Substitutions in a nanobody against a Sphingomicrobium PilZ domain

The starting design is a 126-residue nanobody (VHH), modelled with its CDR2 and CDR3 loops against a PilZ domain-containing protein from Sphingomicrobium. All structures and binding effects here are computed, not measured.

Target sequence: MAEADPGRRIRIDLALSGTIIDSDGVASPATVRDLSKDGCRIRTQATLYEGEEVKLKVGKSDPASAKVRWALGDEAGLHFTSRAEVPQG

Starting nanobody: QVQLQESGGGLVQAGGSLRLSCAASERADGVASYGWFRQGPGKEREFAAAIVVIFNATYYADSVKGRFTISRDNDKNTVYLQMNSLKPDDTAVYYCAAGEYVTEGSMYKPEGYEYWGQGTQVTVSS

Modelled complex:
Amino acid sequence: MAEADPGRRIRIDLALSGTIIDSDGVASPATVRDLSKDGCRIRTQATLYEGEEVKLKVGKSDPASAKVRWALGDEAGLHFTSRAEVPQG
Amino acid sequence: QVQLQESGGGLVQAGGSLRLSCAASERADGVASYGWFRQGPGKEREFAAAIVVIFNATYYADSVKGRFTISRDNDKNTVYLQMNSLKPDDTAVYYCAAGEYVTEGSMYKPEGYEYWGQGTQVTVSS
């Protein structure tokens, strides 16, 4: 009977690690889950409030503007309101 | 329903470059991610690259990282795969895919995508 590989590690899903920027501009790590065109669920240690306007950055490109739809424990649901633009010369 | 149309495949010598294009239909407004997958002779379809639309965030299989670049036009429903430093092992049919949702790990798997193009053949000769 094959046993679990003792050297096996849980694969890290690097695809959706990001940064949540709260309404005061404070940046905190976040994990983004269940993403659609209109919104996502995140996990974060940041304290977020329903109705708060936030920005969510994943990777090096444009952060997305969002509104917090709900917050419970270390999770929050976000609705994307617009994509923040990178300043252009 | 999203329709995807690939172009840009062909025959190229090792070390060469090709750029693949994937045009998505006007009904692509619900797409959260695009992916490129490839299937070589006698192999399973495997992940090559993905882009998450809202963030313009890109992800690559280790086998193509540093050689392939996925991108998307700012105002277009068109996704590109720039393939540089091509090797014979890159020979495959390349498929564009689109998904409405991204969940943990889903963009690396064919099952994470609802819509697929017909594929375009890339052949890399030695």

Numbering runs sequentially along each chain, without an antibody scheme. In CDR2, Phe55 packs against target Leu35, Leu56, Val58, Ala64 and Phe80, with Ile54 alongside. In CDR3, Val102 pairs backbone to backbone with target Leu35, and in CDR1, Ala32 rests on target Ser36. This design is the first baseline, meaning the best so far. Every substitution is in the nanobody.

The first variant combines E100D and Y101L in CDR3. Glu100 grazes target Leu35, Ser36 and Lys37, while Tyr101 packs on Ser36. Predicted affinity is essentially unchanged, and the baseline stays. Asp100 remains peripheral and Leu101 settles on target Asp34 and Leu35, suggesting that position 101 need not be aromatic.

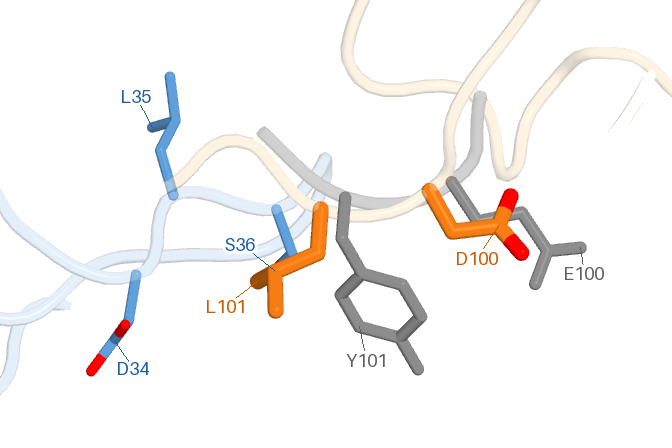
Y101L and E100D beside target Asp34, Leu35 and Ser36, with old side chains gray, new ones orange and target residues blue. In every panel, a dashed line is a polar contact in that particular model; the description keeps to bonds found in a majority of the models.

Next come F55E and Y59H in CDR2. Phe55 occupies the hydrophobic patch, and Tyr59 packs on target Ala15 and hydrogen-bonds to its backbone. The variant underperforms badly in silico, with no reliable binding mode. Burying a carboxylate among nonpolar side chains is probably costly, though His59 may contribute.

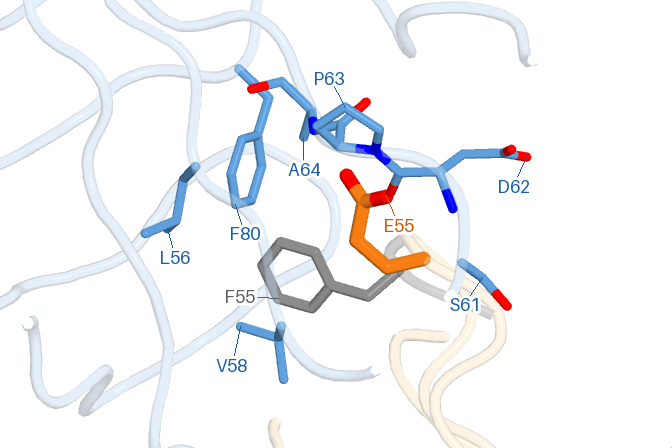
F55E overlaid on the baseline pose, near target Leu56, Val58, Ala64 and Phe80.

D29R alters a CDR1 residue that skims target Lys37, and V102K replaces the valine lying on target Leu16 and Leu35. Predicted affinity falls sharply, and the model cannot place the nanobody with confidence. Lys102 would bring charge to two leucines, and Arg29 might repel Lys37.

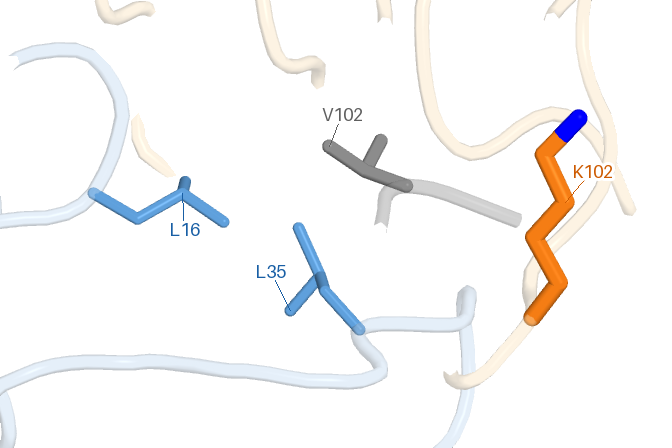
V102K overlaid on the baseline pose, beside target Leu16 and Leu35.

N56T changes a CDR2 residue with a backbone hydrogen bond to target Ser61, while V102T puts a hydroxyl on the valine facing target Leu16 and Leu35. The result is a large decrease in predicted affinity. The pose shifts, Thr56 finds no lasting partner, and Thr102 holds Leu35 but loses Leu16. Threonine resembles valine in shape, so polarity may be the problem at 102.

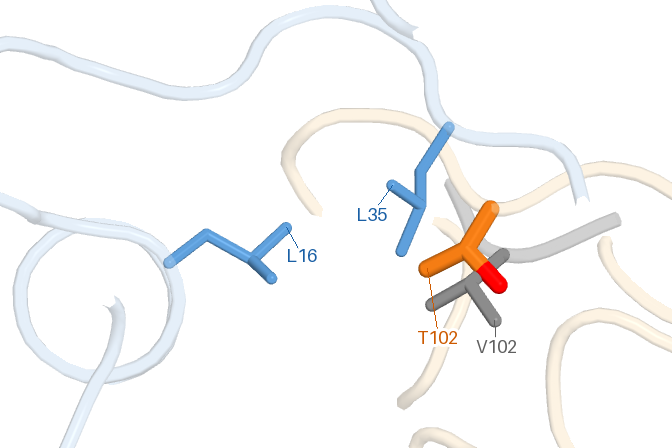
V102T beside target Leu16 and Leu35.

A57I and G105P replace small residues, in CDR2 and CDR3, that lightly touch target Val58 and Asp13 respectively. In silico, the pair falls far below the baseline. Ile57 packs on target Val58 and Ser61, and Pro105 grazes target Ile12, but the nanobody moves and Asn56 loses its hydrogen bond. Added bulk or stiffness may force that move.

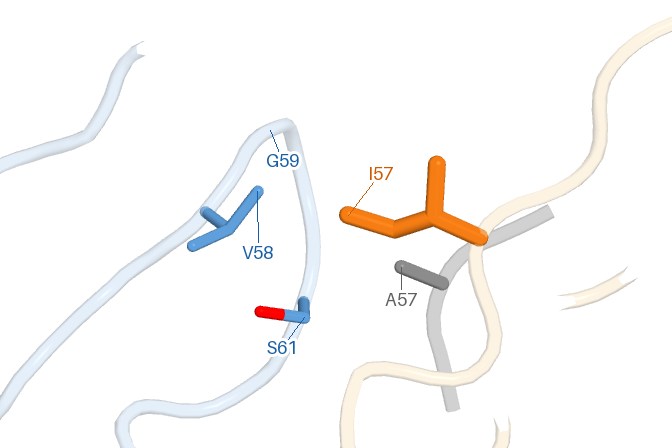
A57I beside target Val58, Gly59 and Ser61.

Y101L returns with E104P. Tyr101 lies on target Ser36, and Glu104 in CDR3 sits near the like-charged target Asp13. Predicted affinity increases, and both substitutions enter the baseline. Pro104 packs on target Arg33, Leu101 makes only light contact, and nanobody Val52 gains target Leu35, although Asn56 loses its hydrogen bond. Relief of charge repulsion and a stiffer loop are plausible reasons. The earlier neutral pairing of Y101L points toward the proline, without isolating it.

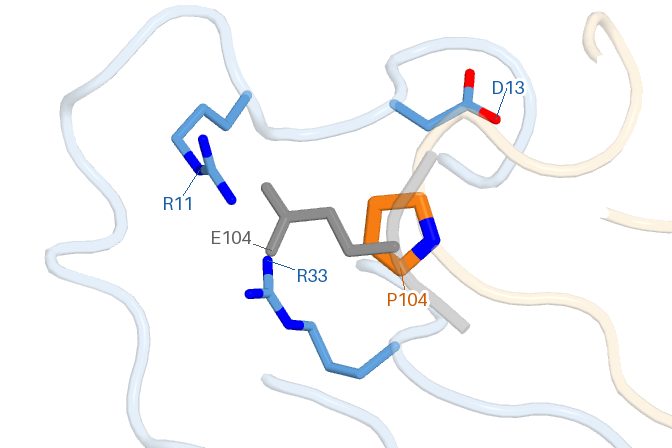
E104P among target Arg11, Asp13 and Arg33.

D29E and N56S change residues that now only brush target Lys37 and Ser61 respectively. This variant performs on a par with the baseline in silico and is not kept. Glu29 preserves the charge and the glancing contact, while Ser56 has no consistent partner. Neither original side chain seems essential.

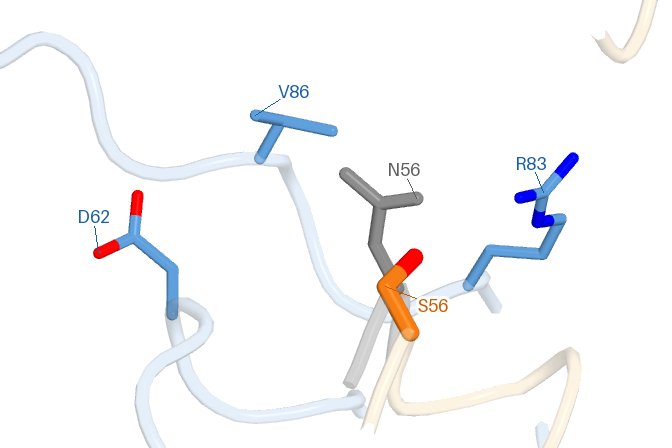
N56S with target Asp62, Arg83 and Val86.

In the next variant, A57P accompanies T103S. Ala57 is at the edge of target Val58, and Thr103 in CDR3 grazes target Arg33 and Asp34. Predicted affinity drops steeply, and no dependable pose emerges. Such light contacts do not explain the loss, though proline could distort CDR2.

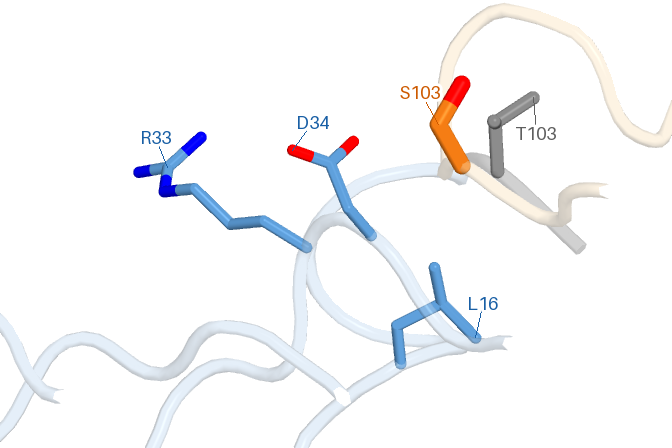
T103S near target Leu16, Arg33 and Asp34.

L101P and M107L both fall in CDR3, where Leu101 skims target Asp34, Leu35 and Ser36, and Met107 packs on target Leu16. The variant underperforms by a wide margin in silico, and its placement is uncertain. Proline may bend the backbone just before Val102 pairs with the target, or branched leucine may fit poorly at 107.

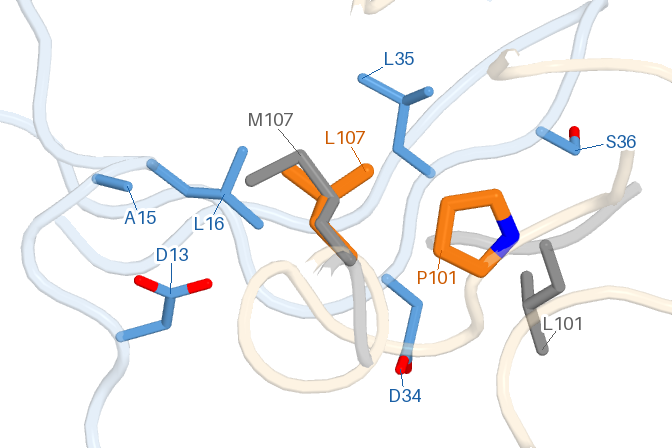
L101P and M107L overlaid on the baseline pose, near target Ala15, Leu16, Asp34, Leu35 and Ser36.

Y59I removes the ring resting on target Ala15, and V102P replaces the residue hydrogen-bonded to target Leu35. Predicted affinity decreases greatly, leaving no convincing complex. Proline lacks an amide hydrogen, so it could break the backbone pairing, and isoleucine may cover Ala15 less well.

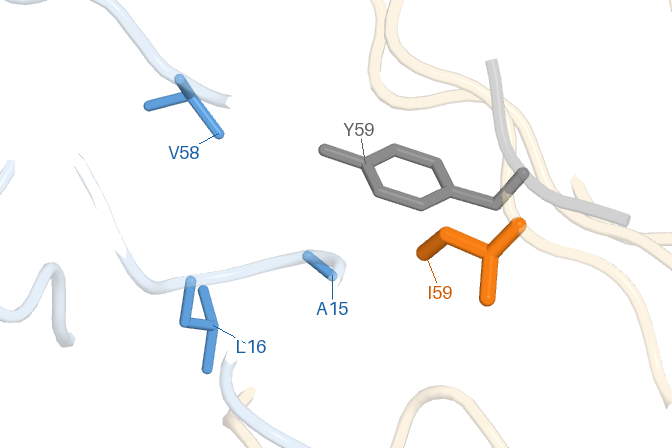
Y59I beside target Ala15, Leu16 and Val58.

Y59F deletes the hydroxyl from the tyrosine bonded to target Ala15, while L101N makes a residue bordering target Asp34 to Ser36 polar. The variant underperforms in silico. Phe59 packs on target Ala15 and Leu16 without the hydrogen bond, and Asn101 only grazes Leu35 and Ser36. Either the lost bond or the added polarity could be responsible.

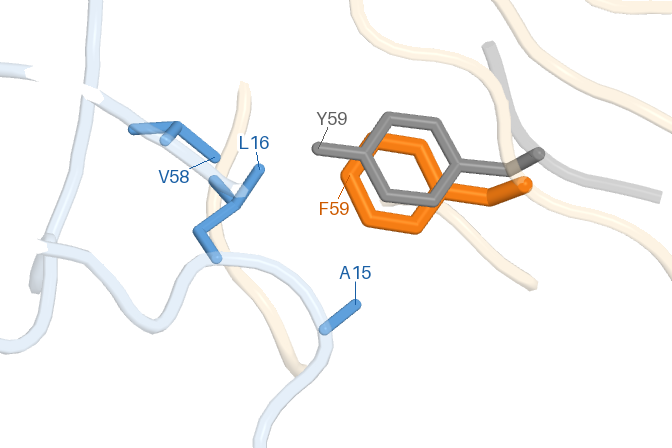
Y59F beside target Ala15, Leu16 and Val58.

F55I is paired with G105F. Phe55 spans the hydrophobic patch, with a backbone hydrogen bond to target Ser61, and Gly105 just reaches target Asp13. A large fall in predicted affinity follows. Ile55 keeps the bond and part of the patch but loses target Leu56 and Ala64, so hydrophobicity without the ring's reach may be insufficient. Phe105 packs on target Ile12, and its bulk may also disturb CDR3.

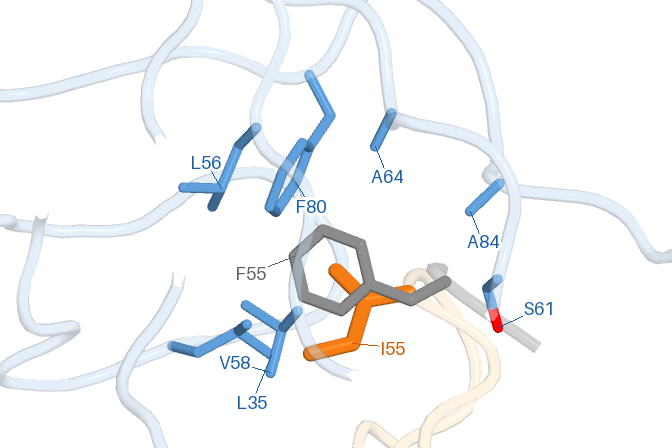
F55I among target Leu35, Leu56, Val58, Ala64 and Phe80.

G105A and Y108W enlarge two CDR3 residues, the glycine near target Asp13 and a tyrosine packed on target Ala15. This variant outperforms the baseline in silico and replaces it. Ala105 brushes target Ile12, and Trp108 stays on Ala15. Nanobody Thr103 now packs on target Asp34, and Pro104 trades target Arg33 for Leu16, which Met107 releases. Alanine may steady the loop while the larger ring covers more surface, but their shares cannot be separated.

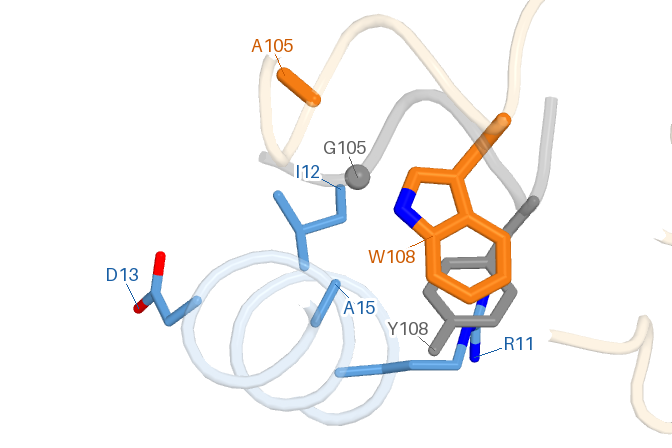
Y108W and G105A near target Arg11, Ile12, Asp13 and Ala15.

Then come G30D, at a CDR1 glycine close to target Lys37, and P104M, at the proline now lying on target Ile12 and Leu16. Predicted affinity is far lower. Asp30 forms a salt bridge with Lys37, but Met104 swaps Ile12 for target Ala15, and Tyr59 loses its hydrogen bond. An exposed salt bridge may offer too little to offset changing the backbone preferences of two loops.

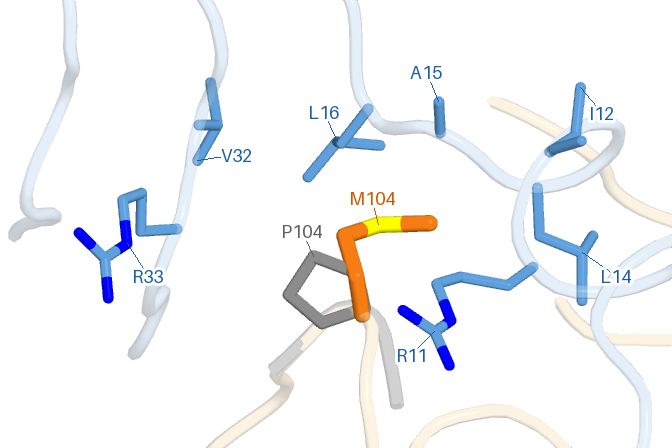
P104M near target Ile12, Ala15, Leu16 and Arg33.

T103S reappears with W108K, altering the residues packed on target Asp34 and Ala15 respectively. The pair underperforms heavily in silico. Ser103 makes only faint contacts, and Lys108 has no stable partner. Both substitutions give up nonpolar packing, a likely cause of the decline.

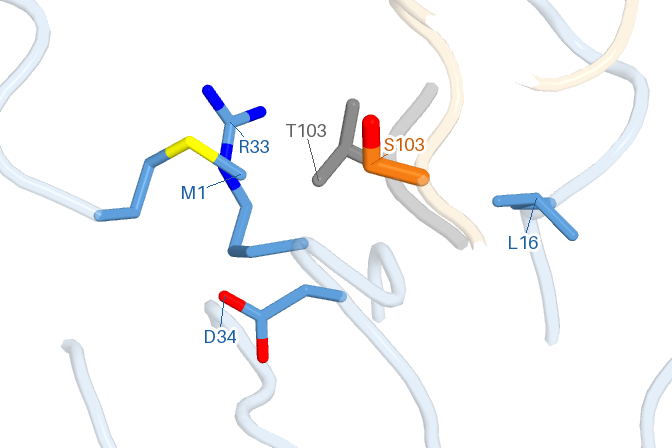
T103S with target Leu16, Arg33 and Asp34.

N56L and V102M change two residues that hydrogen-bond through the backbone, to target Ser61 and Leu35 respectively. Predicted affinity decreases markedly. Leu56 reaches target Val86 but loses the Ser61 bond, while Met102 keeps its backbone pairing but stops packing on Leu35. Position 102 may need valine's compact shape as well as its nonpolar character.

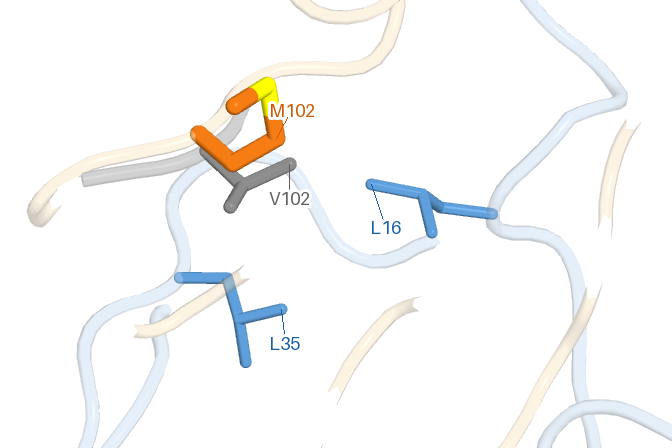
V102M beside target Leu16 and Leu35.

V31Q, at a CDR1 valine skimming target Lys37, is combined with Y59F, at the tyrosine bonded to target Ala15. Predicted affinity holds about level, so the baseline stands. Gln31 stays peripheral, Phe59 packs on target Ala15 and Leu16, and Phe55 loses its bond to target Ser61. The tyrosine hydroxyl appears dispensable here, which casts suspicion on L101N in the earlier pairing.

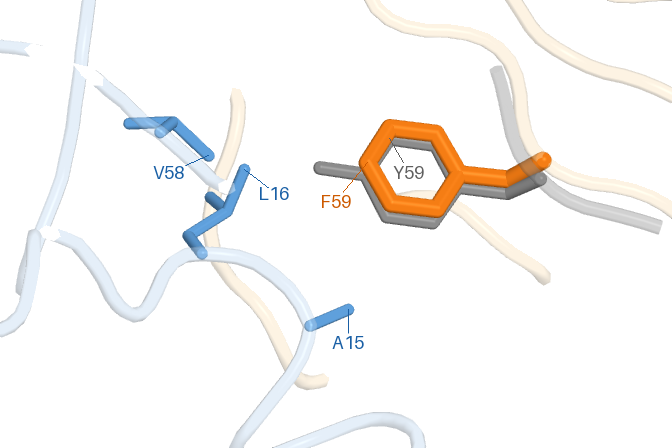
Y59F with target Ala15, Leu16 and Val58.

The best design carries Y101L, E104P, G105A and Y108W, all in CDR3. It far outperforms the start in silico, and its interface is confidently modelled, including a salt bridge from framework Asp62 to target Arg11.

Final nanobody: QVQLQESGGGLVQAGGSLRLSCAASERADGVASYGWFRQGPGKEREFAAAIVVIFNATYYADSVKGRFTISRDNDKNTVYLQMNSLKPDDTAVYYCAAGELVTPASMWKPEGYEYWGQGTQVTVSS

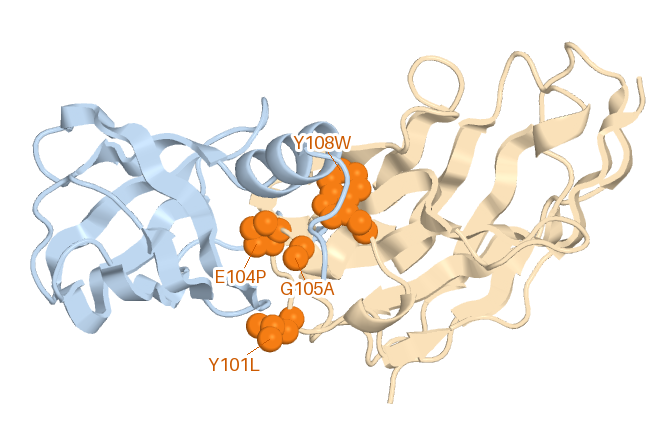
The final complex, target pale blue and nanobody pale orange, with side chains that differ from the start as orange spheres.

Because substitutions came in pairs, preferences at single positions remain inferences. The predictions favor phenylalanine at nanobody position 55, filling the target patch of Leu35, Leu56, Val58, Ala64 and Phe80, with Val52 and Ile54 nearby. They favor valine at 102, packed on and backbone-paired with target Leu35, followed by threonine against target Asp34. The target surface around Ile12, Ala15 and Leu16 suits proline at 104, alanine at 105 and aromatic rings at 59 and 108.

The predictions argue against charge at 55, 102 or 108, an acid near target Asp13, proline at 57, 101 or 102, and bulky residues at 57 or 105. Positions 29, 31 and 100 appear to tolerate some change, but an added contact is no gain in itself when the central packing suffers.